# Varying the binding loops of a nanobody against a glycoside protein

The target is a glycoside protein, or possibly one domain of it: MRFPQSVPAWEALLLAAGVRASTAALWAPIFFTTILATSFSKGPGELPDFLSTTLHECGKLERLKESGMYSAARIREIGNSQPVGSRWRSLVPRADALAYNEGAFFEAVYGGRLGNDQPGDGALYPGRGLIMLTGKANYRWQGDRSGQDLVGIPDLAAQPHFALEFALDYWEGRVPDAIIGDAKAIRKIINGGTIGLEDVVSIKAKITRALA

The starting design is a nanobody of 125 residues: DVQLVESGGGLVQPGGSLRLSCAASGFTFSLYIMGWFRQAPGKEREFIGAIYPLTGFTYYAISERGRFTISRDNSKNTLYLQMNSLRPEDTAVYYCAAIERGYRNQPNPKDYDYWGQGTLVTVSS

In silico complex, binder last:
């Protein structure tokens, strides 16, 4: 396997994986700066699994922040498909007030969860970055690990350098050595199931060919 | 031989400004994350901020945001710290430091590969 060791090599790899040209050009120096062959504790052979998983999770680098911009009709549709007592179902009576009101929507969804224990916290700590870091407790945990004030400056979690650094930190902490190469087992760890497995396998095949 | 040499320190009055330089040699400066730290007497070394190679993204400790500006000139292998609105509590030895590329904890001094000897800044009337 030929590990990318230049900005042009990273750009070519991202393009081969299906990243849009302008996005690949922007991200190539960030990947080059952040990821070495030695960044993977179990060896550079982790790269195809890491990159395919990460690109799937962030829409091939097009999505660094969760959207809370739902129509009232969409909120009702999703909420009415959920059991009585579920958080989404509880939004239905407020659908008109929450529609296209991202802060209010995030507060309704995330308030009181994931360490969001103060009014307004749900709106401050929605999903950000390549792995969608969500919730005040998780922002604090990641911030403490990396010496970044993510609770005080939550938008840092969506800054491309930090988004990639935190994705690598998450990967190294969550994905056991024994399952590297097994895309299905990795999806179960990341997602709790196999949603998106076909896309991850497709991206991984493209990456593997480009690194050959 | 890797060398980082800070300069530009000295005595300055409160409210004044000072520009520190860090001359680098012995490594490919344009590929390193460069950071500034300071150490006041009797205190631990404190992170000021860092600047990424290639993209130029800068990150500052929250307490220094707005008063200090980090920049770099890759053609001169030189890192800069512009300090404005200086206060007596800014009195410290200022250090530049370098991380070879790859993810490391930028605020954590133990993650830096190379260090300068420091330059003293004294803010006093």
């Amino acid at each position: 396997m030929r590990f990318p060791q230049s900005v042009p090599a990273w750009e070519a790899l991202l393009l081969a994986a299906g990243v849009r040209a302008s996005t690949a050009a922007l991200w190539a120096p960030i990947f080059f700066t952040t990821i070495l062959a030695t960044s993977f504790s179990k060896g550079p052979g982790e790269l195809p699994d890491f990159l395919s998983t990460t690109l799937h999770e962030c829409g091939k680098l097009e999505r660094l922040k969760e959207s809370g911009m739902y129509s009232a009709a969409r909120i009702r549709e999703i909420g009415n498909s959920q059991p009585v007592g579920s958080r989404w179902r509880s939004l239905v009576p407020r659908a008109d007030a929450l529609a296209y009101n991202e802060g209010a929507f995030f507060e309704a969804v995330y308030g009181g969860r994931l360490g969001n224990d103060q009014p307004g916290d749900g709106a401050l700590y929605p999903g950000r970055g390549l792995i969608m870091l969500t919730g005040k407790a998780n922002y604090r945990w990641q911030g403490d690990r990396s010496g970044q004030d993510l609770v005080g400056i939550p938008d840092l979690a969506a800054q491309p350098h930090f988004a990639l650094e935190f994705a690598l930190d998450y990967w190294e902490g969550r994905v056991p050595d024994a399952i590297i190469g097994d895309a299905k087992a990795i999806r179960k760890i990341i997602n709790g199931g196999t949603i998106g497995l076909e896309d991850v396998v497709s991206i991984k095949a493209k990456i593997t060919r480009a690194l050959a | 031989d890797v060398q980082l040499v800070e300069s530009g320190g000295g005595l300055v009055q409160p409210g004044g400004s000072l520009r520190l330089s860090c001359a680098a040699s012995g490594f490919t400066f344009s590929l390193y994350i460069m950071g500034w730290f300071r150490q006041a007497p009797g205190k631990e070394r404190e992170f000021i901020g860092a600047i990424y190679p290639l993209t130029g993204f800068t990150y500052y400790a929250i307490s220094e945001r707005g008063r200090f500006t980090i920049s770099r000139d890759n053609s001169k292998n030189t890192l800069y710290l512009q300090m404005n609105s200086l206060r007596p509590e800014d009195t410290a030895v200022y250090y530049c430091a370098a991380i070879e590329r790859g993810y490391r904890n930028q605020p954590n001094p133990k993650d830096y590969d190379y260090w300068g000897q420091g330059t003293l800044v004294t803010v006093s009337s």

Residues are numbered sequentially along each chain, not by an antibody scheme. All structures and effects described here are predictions from a model, and none has been checked by experiment.

The nanobody sits on a largely helical surface, mainly through its CDR2 and CDR3 loops. Binder L31 in CDR1 and P53 and L54 in CDR2 cover target P29, F32 and T33. Binder Y52, T55, F57 and Y59 gather around target H161 and F162, with hydrogen bonds from Y52 to E165, T55 to H161 and Y59 to Q148. In CDR3, R101, G102 and Y103 bond to the backbone of target F32, T33 and T34, respectively. Farther along, binder N105 and P107 lie against target R145 to G147, and Q106 bonds to target E165. Framework residue I62 touches target I153.

1. N105A, in CDR3, is predicted to bind worse than the starting design. Asparagine hydrogen-bonds to the backbone of target R145 and rests on S146, whereas alanine has no amide and only grazes them. Binder Y103 gains contacts with target L168 and D169, but these apparently do not cover the loss. The starting design remains the parent sequence, the best so far on which each variant is built.

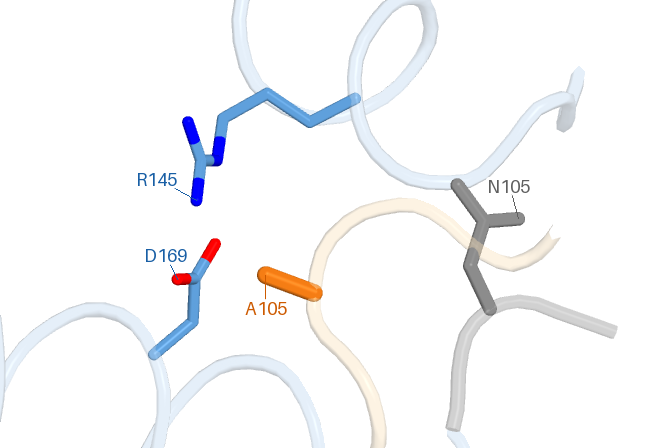
N105A near target R145 and D169, with the old binder overlaid on the new pose, the old side chain gray, the new one orange and target residues blue. Here and below, any dashes link polar atoms that lie close in one sampled model; the text goes by what most predictions agree on, which may be fewer bonds.

2. Q106G leaves predicted binding about the same. Glycine gives up the glutamine's hydrogen bond to target E165, and neighboring binder N105 loses its hold on target R145 and S146. These contacts seem dispensable here, or are offset as binder Y103 settles against target D169. The change is not kept.

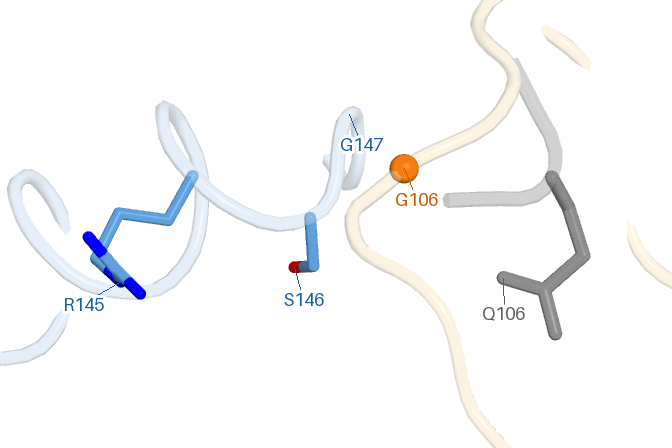
Q106G beside target R145, S146 and G147, with the old binder overlaid on the new pose.

3. P53A + Y103L + P107E is predicted to diminish binding greatly. In the parent sequence, these residues touch target T33, E165 and G147, respectively, and Y103 also pairs with the backbone of target T34. The variant cannot be placed reliably on the target, so its contacts are unknown, and no single change can be blamed.

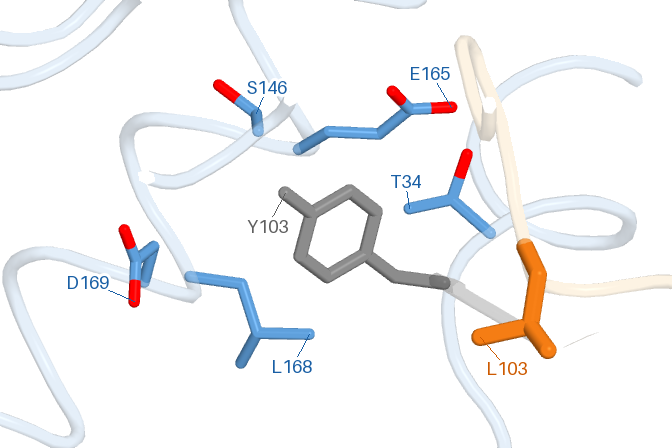
Y103L among target T34, E165, L168 and D169, with the variant overlaid on the earlier pose.

4. With L31F + F57I + G102Q, one change in each CDR, the nanobody is predicted to bind far worse. The original leucine meets target F32, the phenylalanine lies against Q159, H161 and F162, and the glycine bonds to the backbone of T33. Again no dependable binding arrangement emerges, and the three effects cannot be separated.

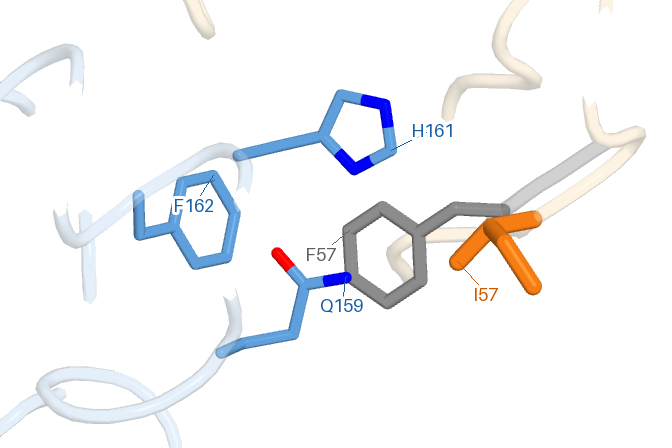
F57I near target Q159, H161 and F162, with the variant overlaid on the earlier pose.

5. R101V, in CDR3, is predicted to diminish binding sharply. Arginine stretches across target F32, T33 and L36 and hydrogen-bonds to the F32 backbone. Valine offers neither that reach nor a side-chain donor, a likely reason for the loss, although the variant's position on the target is uncertain.

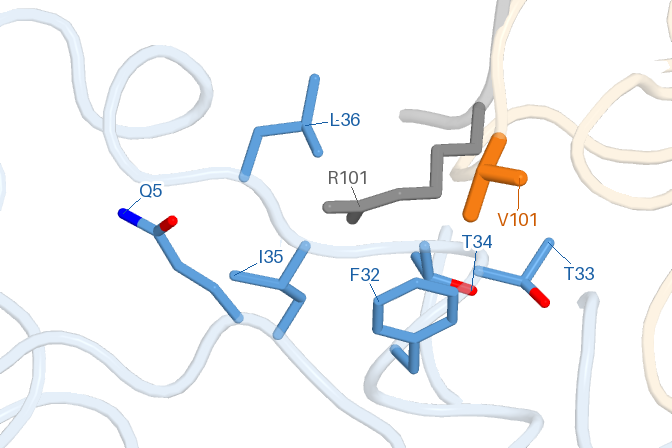
R101V near target F32, T33 and L36, with the variant overlaid on the earlier pose.

6. The CDR2 variant P53G is predicted to bind worse. The proline ring rests on target T33, while glycine makes no lasting contact, and adjacent binder L54 loses touch with target P29. Proline probably supplies both a small nonpolar surface and a restraint on the loop.

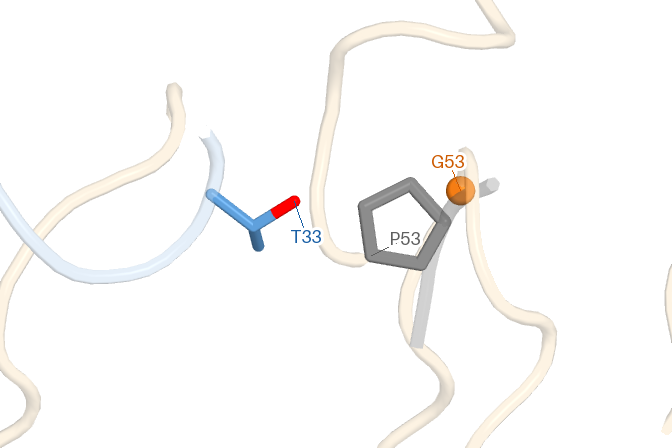
P53G beside target T33.

7. For G102M, the prediction is far worse binding. Glycine pairs its backbone with that of target T33, and the methionine variant has no reliable placement. Such a close approach may leave no room for a large side chain, which would also fit the variant containing G102Q.

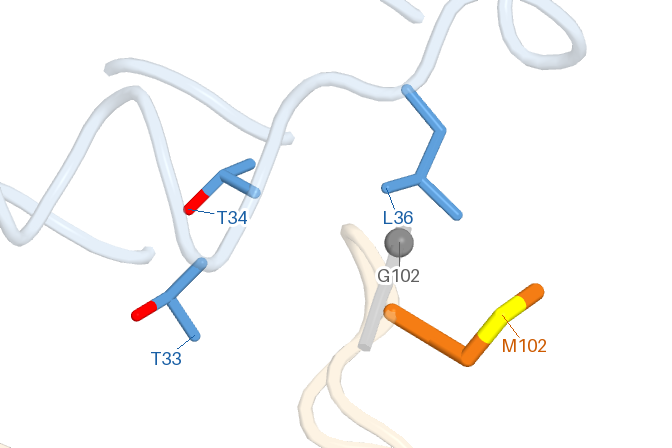
G102M near target T33, T34 and L36.

8. D111Y, late in CDR3, is predicted to boost binding. Neither residue holds a steady contact with the target, so direct interactions do not explain the gain. Elsewhere, binder L54, I62 and Y103 pick up packing against target T33, D149 and L168, respectively, while N105 and P107 lose some. The effect may be indirect, through loop shape or the removal of a negative charge. This variant becomes the parent sequence.

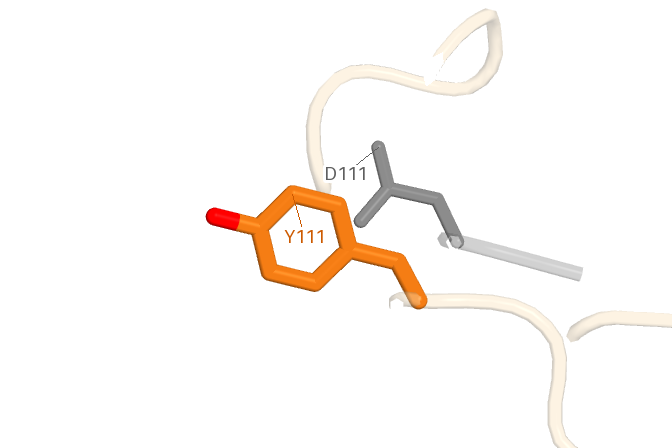
D111Y, with no target residue near enough to be drawn.

9. R101V, now made alongside Y111, is again predicted to bind far worse. This time the contacts can be read: valine keeps target T33 but loses the packing against F32 and L36 and the bond to the F32 backbone. Binder Y103 also loses a hydrogen bond to target D169. The result supports the inference that position 101 needs length and a donor group.

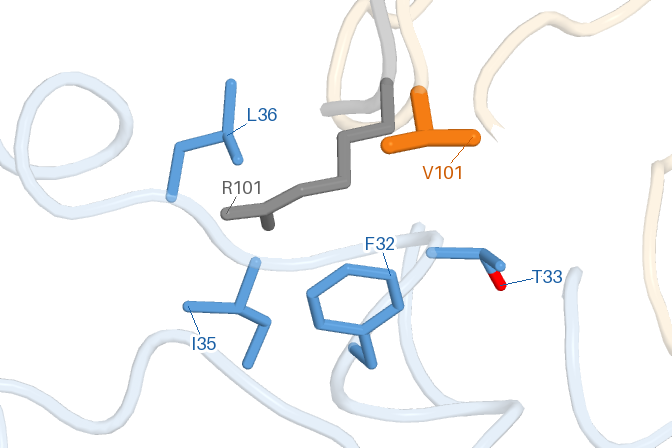
R101V beside target F32, T33, I35 and L36.

10. R104S makes little difference to predicted binding. Arginine only brushes target L36, and serine only brushes E165, while contacts elsewhere are both gained and lost. Unlike binder R101, this arginine seems to contribute little. The parent sequence keeps R104.

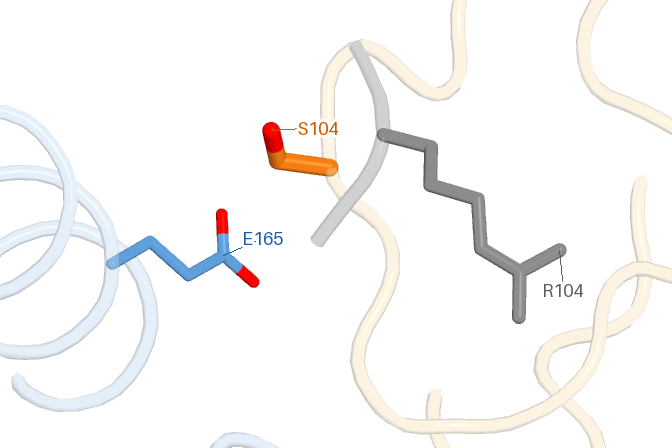
R104S near target E165, with the old binder overlaid on the new pose.

11. P109G is predicted to bind better. Proline makes no stable contact, whereas glycine forms a backbone-to-backbone hydrogen bond with target R145. Glycine has the amide hydrogen that proline lacks and allows more backbone angles, either of which could help this part of CDR3 meet the target. Among other shifts, the backbone of binder Y103 gains a bond to target S39. The change joins D111Y in the parent sequence.

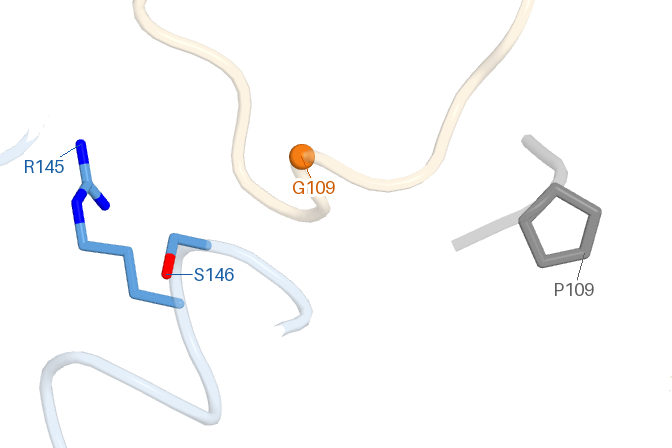
P109G beside target R145 and S146, with the old binder overlaid on the new pose.

12. Y52F, in CDR2, is predicted to diminish binding greatly. The ring still lies against target H161, but without the hydroxyl it cannot hydrogen-bond to E165. Binder Y103 also loses its bond to target S39. Depriving a carboxylate of its partner at the interface is a plausible cost, and the variant is set aside.

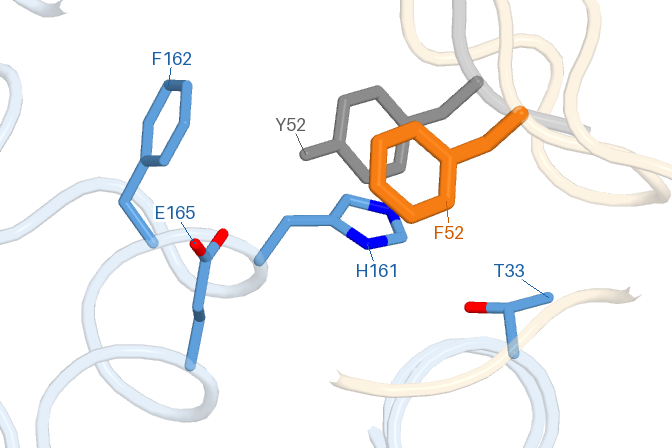
Y52F among target T33, H161, F162 and E165.

13. Y52F + Q106R + N108R is predicted to bind better than the parent sequence. F52 again lacks the bond to target E165 but now touches F162 as well as H161. Position 106 goes from grazing target R145 to making no steady contact. N108 also only grazes R145, whereas R108 packs against target D144 and forms a salt bridge with it. Binder Y111 now bonds to the D144 backbone and rests on R145, although binder N105 and G109 lose their bonds to R145. Since Y52F alone is so costly, one or both arginines appear to compensate. The salt bridge is a likely contributor, but no variant isolates it. All three changes are carried forward.

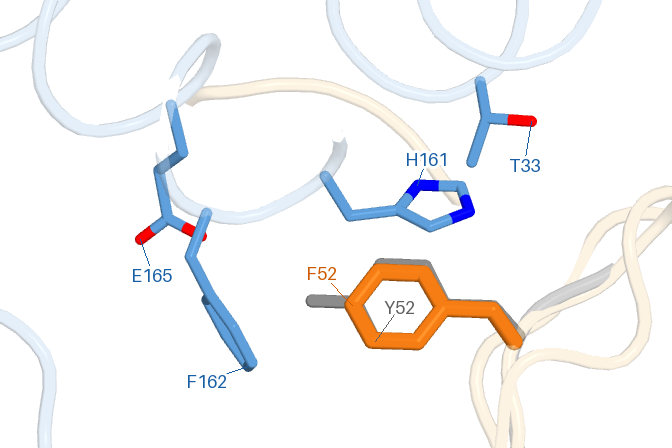
Y52F within the triple variant, shown with target T33, H161, F162 and E165.

14. Y103M, in CDR3, is predicted to bind far worse. In the current parent sequence, tyrosine bonds through its backbone to target T34 and S39, packs against S39, L168 and D169, and hydrogen-bonds to D169. Methionine trades all of this for a contact with target E165. The loss of even the backbone bonds suggests that the ring holds this segment in place.

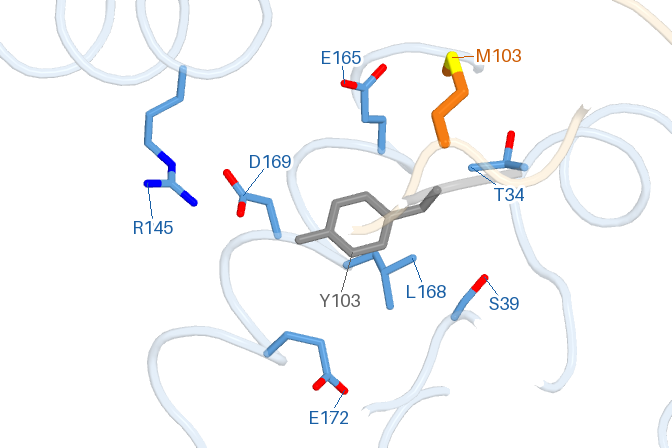
Y103M among target T34, S39, E165, L168 and D169.

15. Y103F is predicted to diminish binding, though less severely than methionine. Phenylalanine preserves the backbone bonds and the ring packing but cannot hydrogen-bond to target D169, and binder Y111 loses its packing against target R145. Together, the two variants suggest that the ring positions the loop and the hydroxyl adds a useful polar contact. Y103 stays.

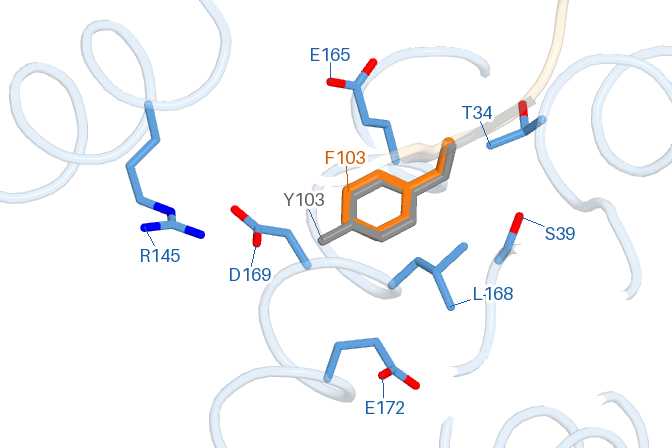
Y103F among target T34, S39, E165, L168 and D169.

The best design overall is variant 13, which carries Y52F + Q106R + N108R + P109G + D111Y. It is predicted to bind far better than the starting design, and its interface is modelled with confidence.

Its sequence is: DVQLVESGGGLVQPGGSLRLSCAASGFTFSLYIMGWFRQAPGKEREFIGAIFPLTGFTYYAISERGRFTISRDNSKNTLYLQMNSLRPEDTAVYYCAAIERGYRNRPRGKYYDYWGQGTLVTVSS

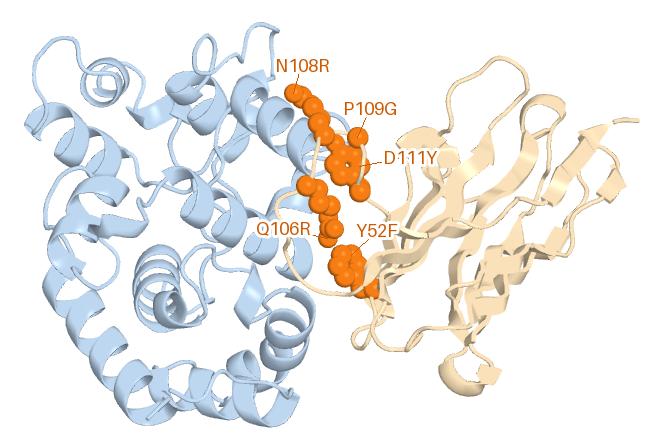
The whole final complex, with the target pale blue, the binder pale orange and the side chains that differ from the start as orange spheres.

Against this target, the predictions favor a CDR3 that follows the backbone of target F32 to T34. That calls for a long hydrogen-bond donor such as arginine at binder position 101, glycine at 102, and tyrosine at 103 to reach target L168 and D169. In CDR2, they favor proline at 53 against target T33, and the best design keeps aromatic rings at 52, 57 and 59 around target H161 and F162. The predicted gains all involve the later part of CDR3, facing target D144 to G147: a flexible glycine at 109, tyrosine in place of aspartate at 111 and, probably, a positive charge at 108 opposite D144. Binder positions 104 and 106 appear more tolerant. The changes to avoid are shortening R101, adding bulk at G102, removing the ring or hydroxyl of Y103, trimming P53 or N105 as in the starting design's variants, and dropping the Y52 hydroxyl without the accompanying CDR3 changes.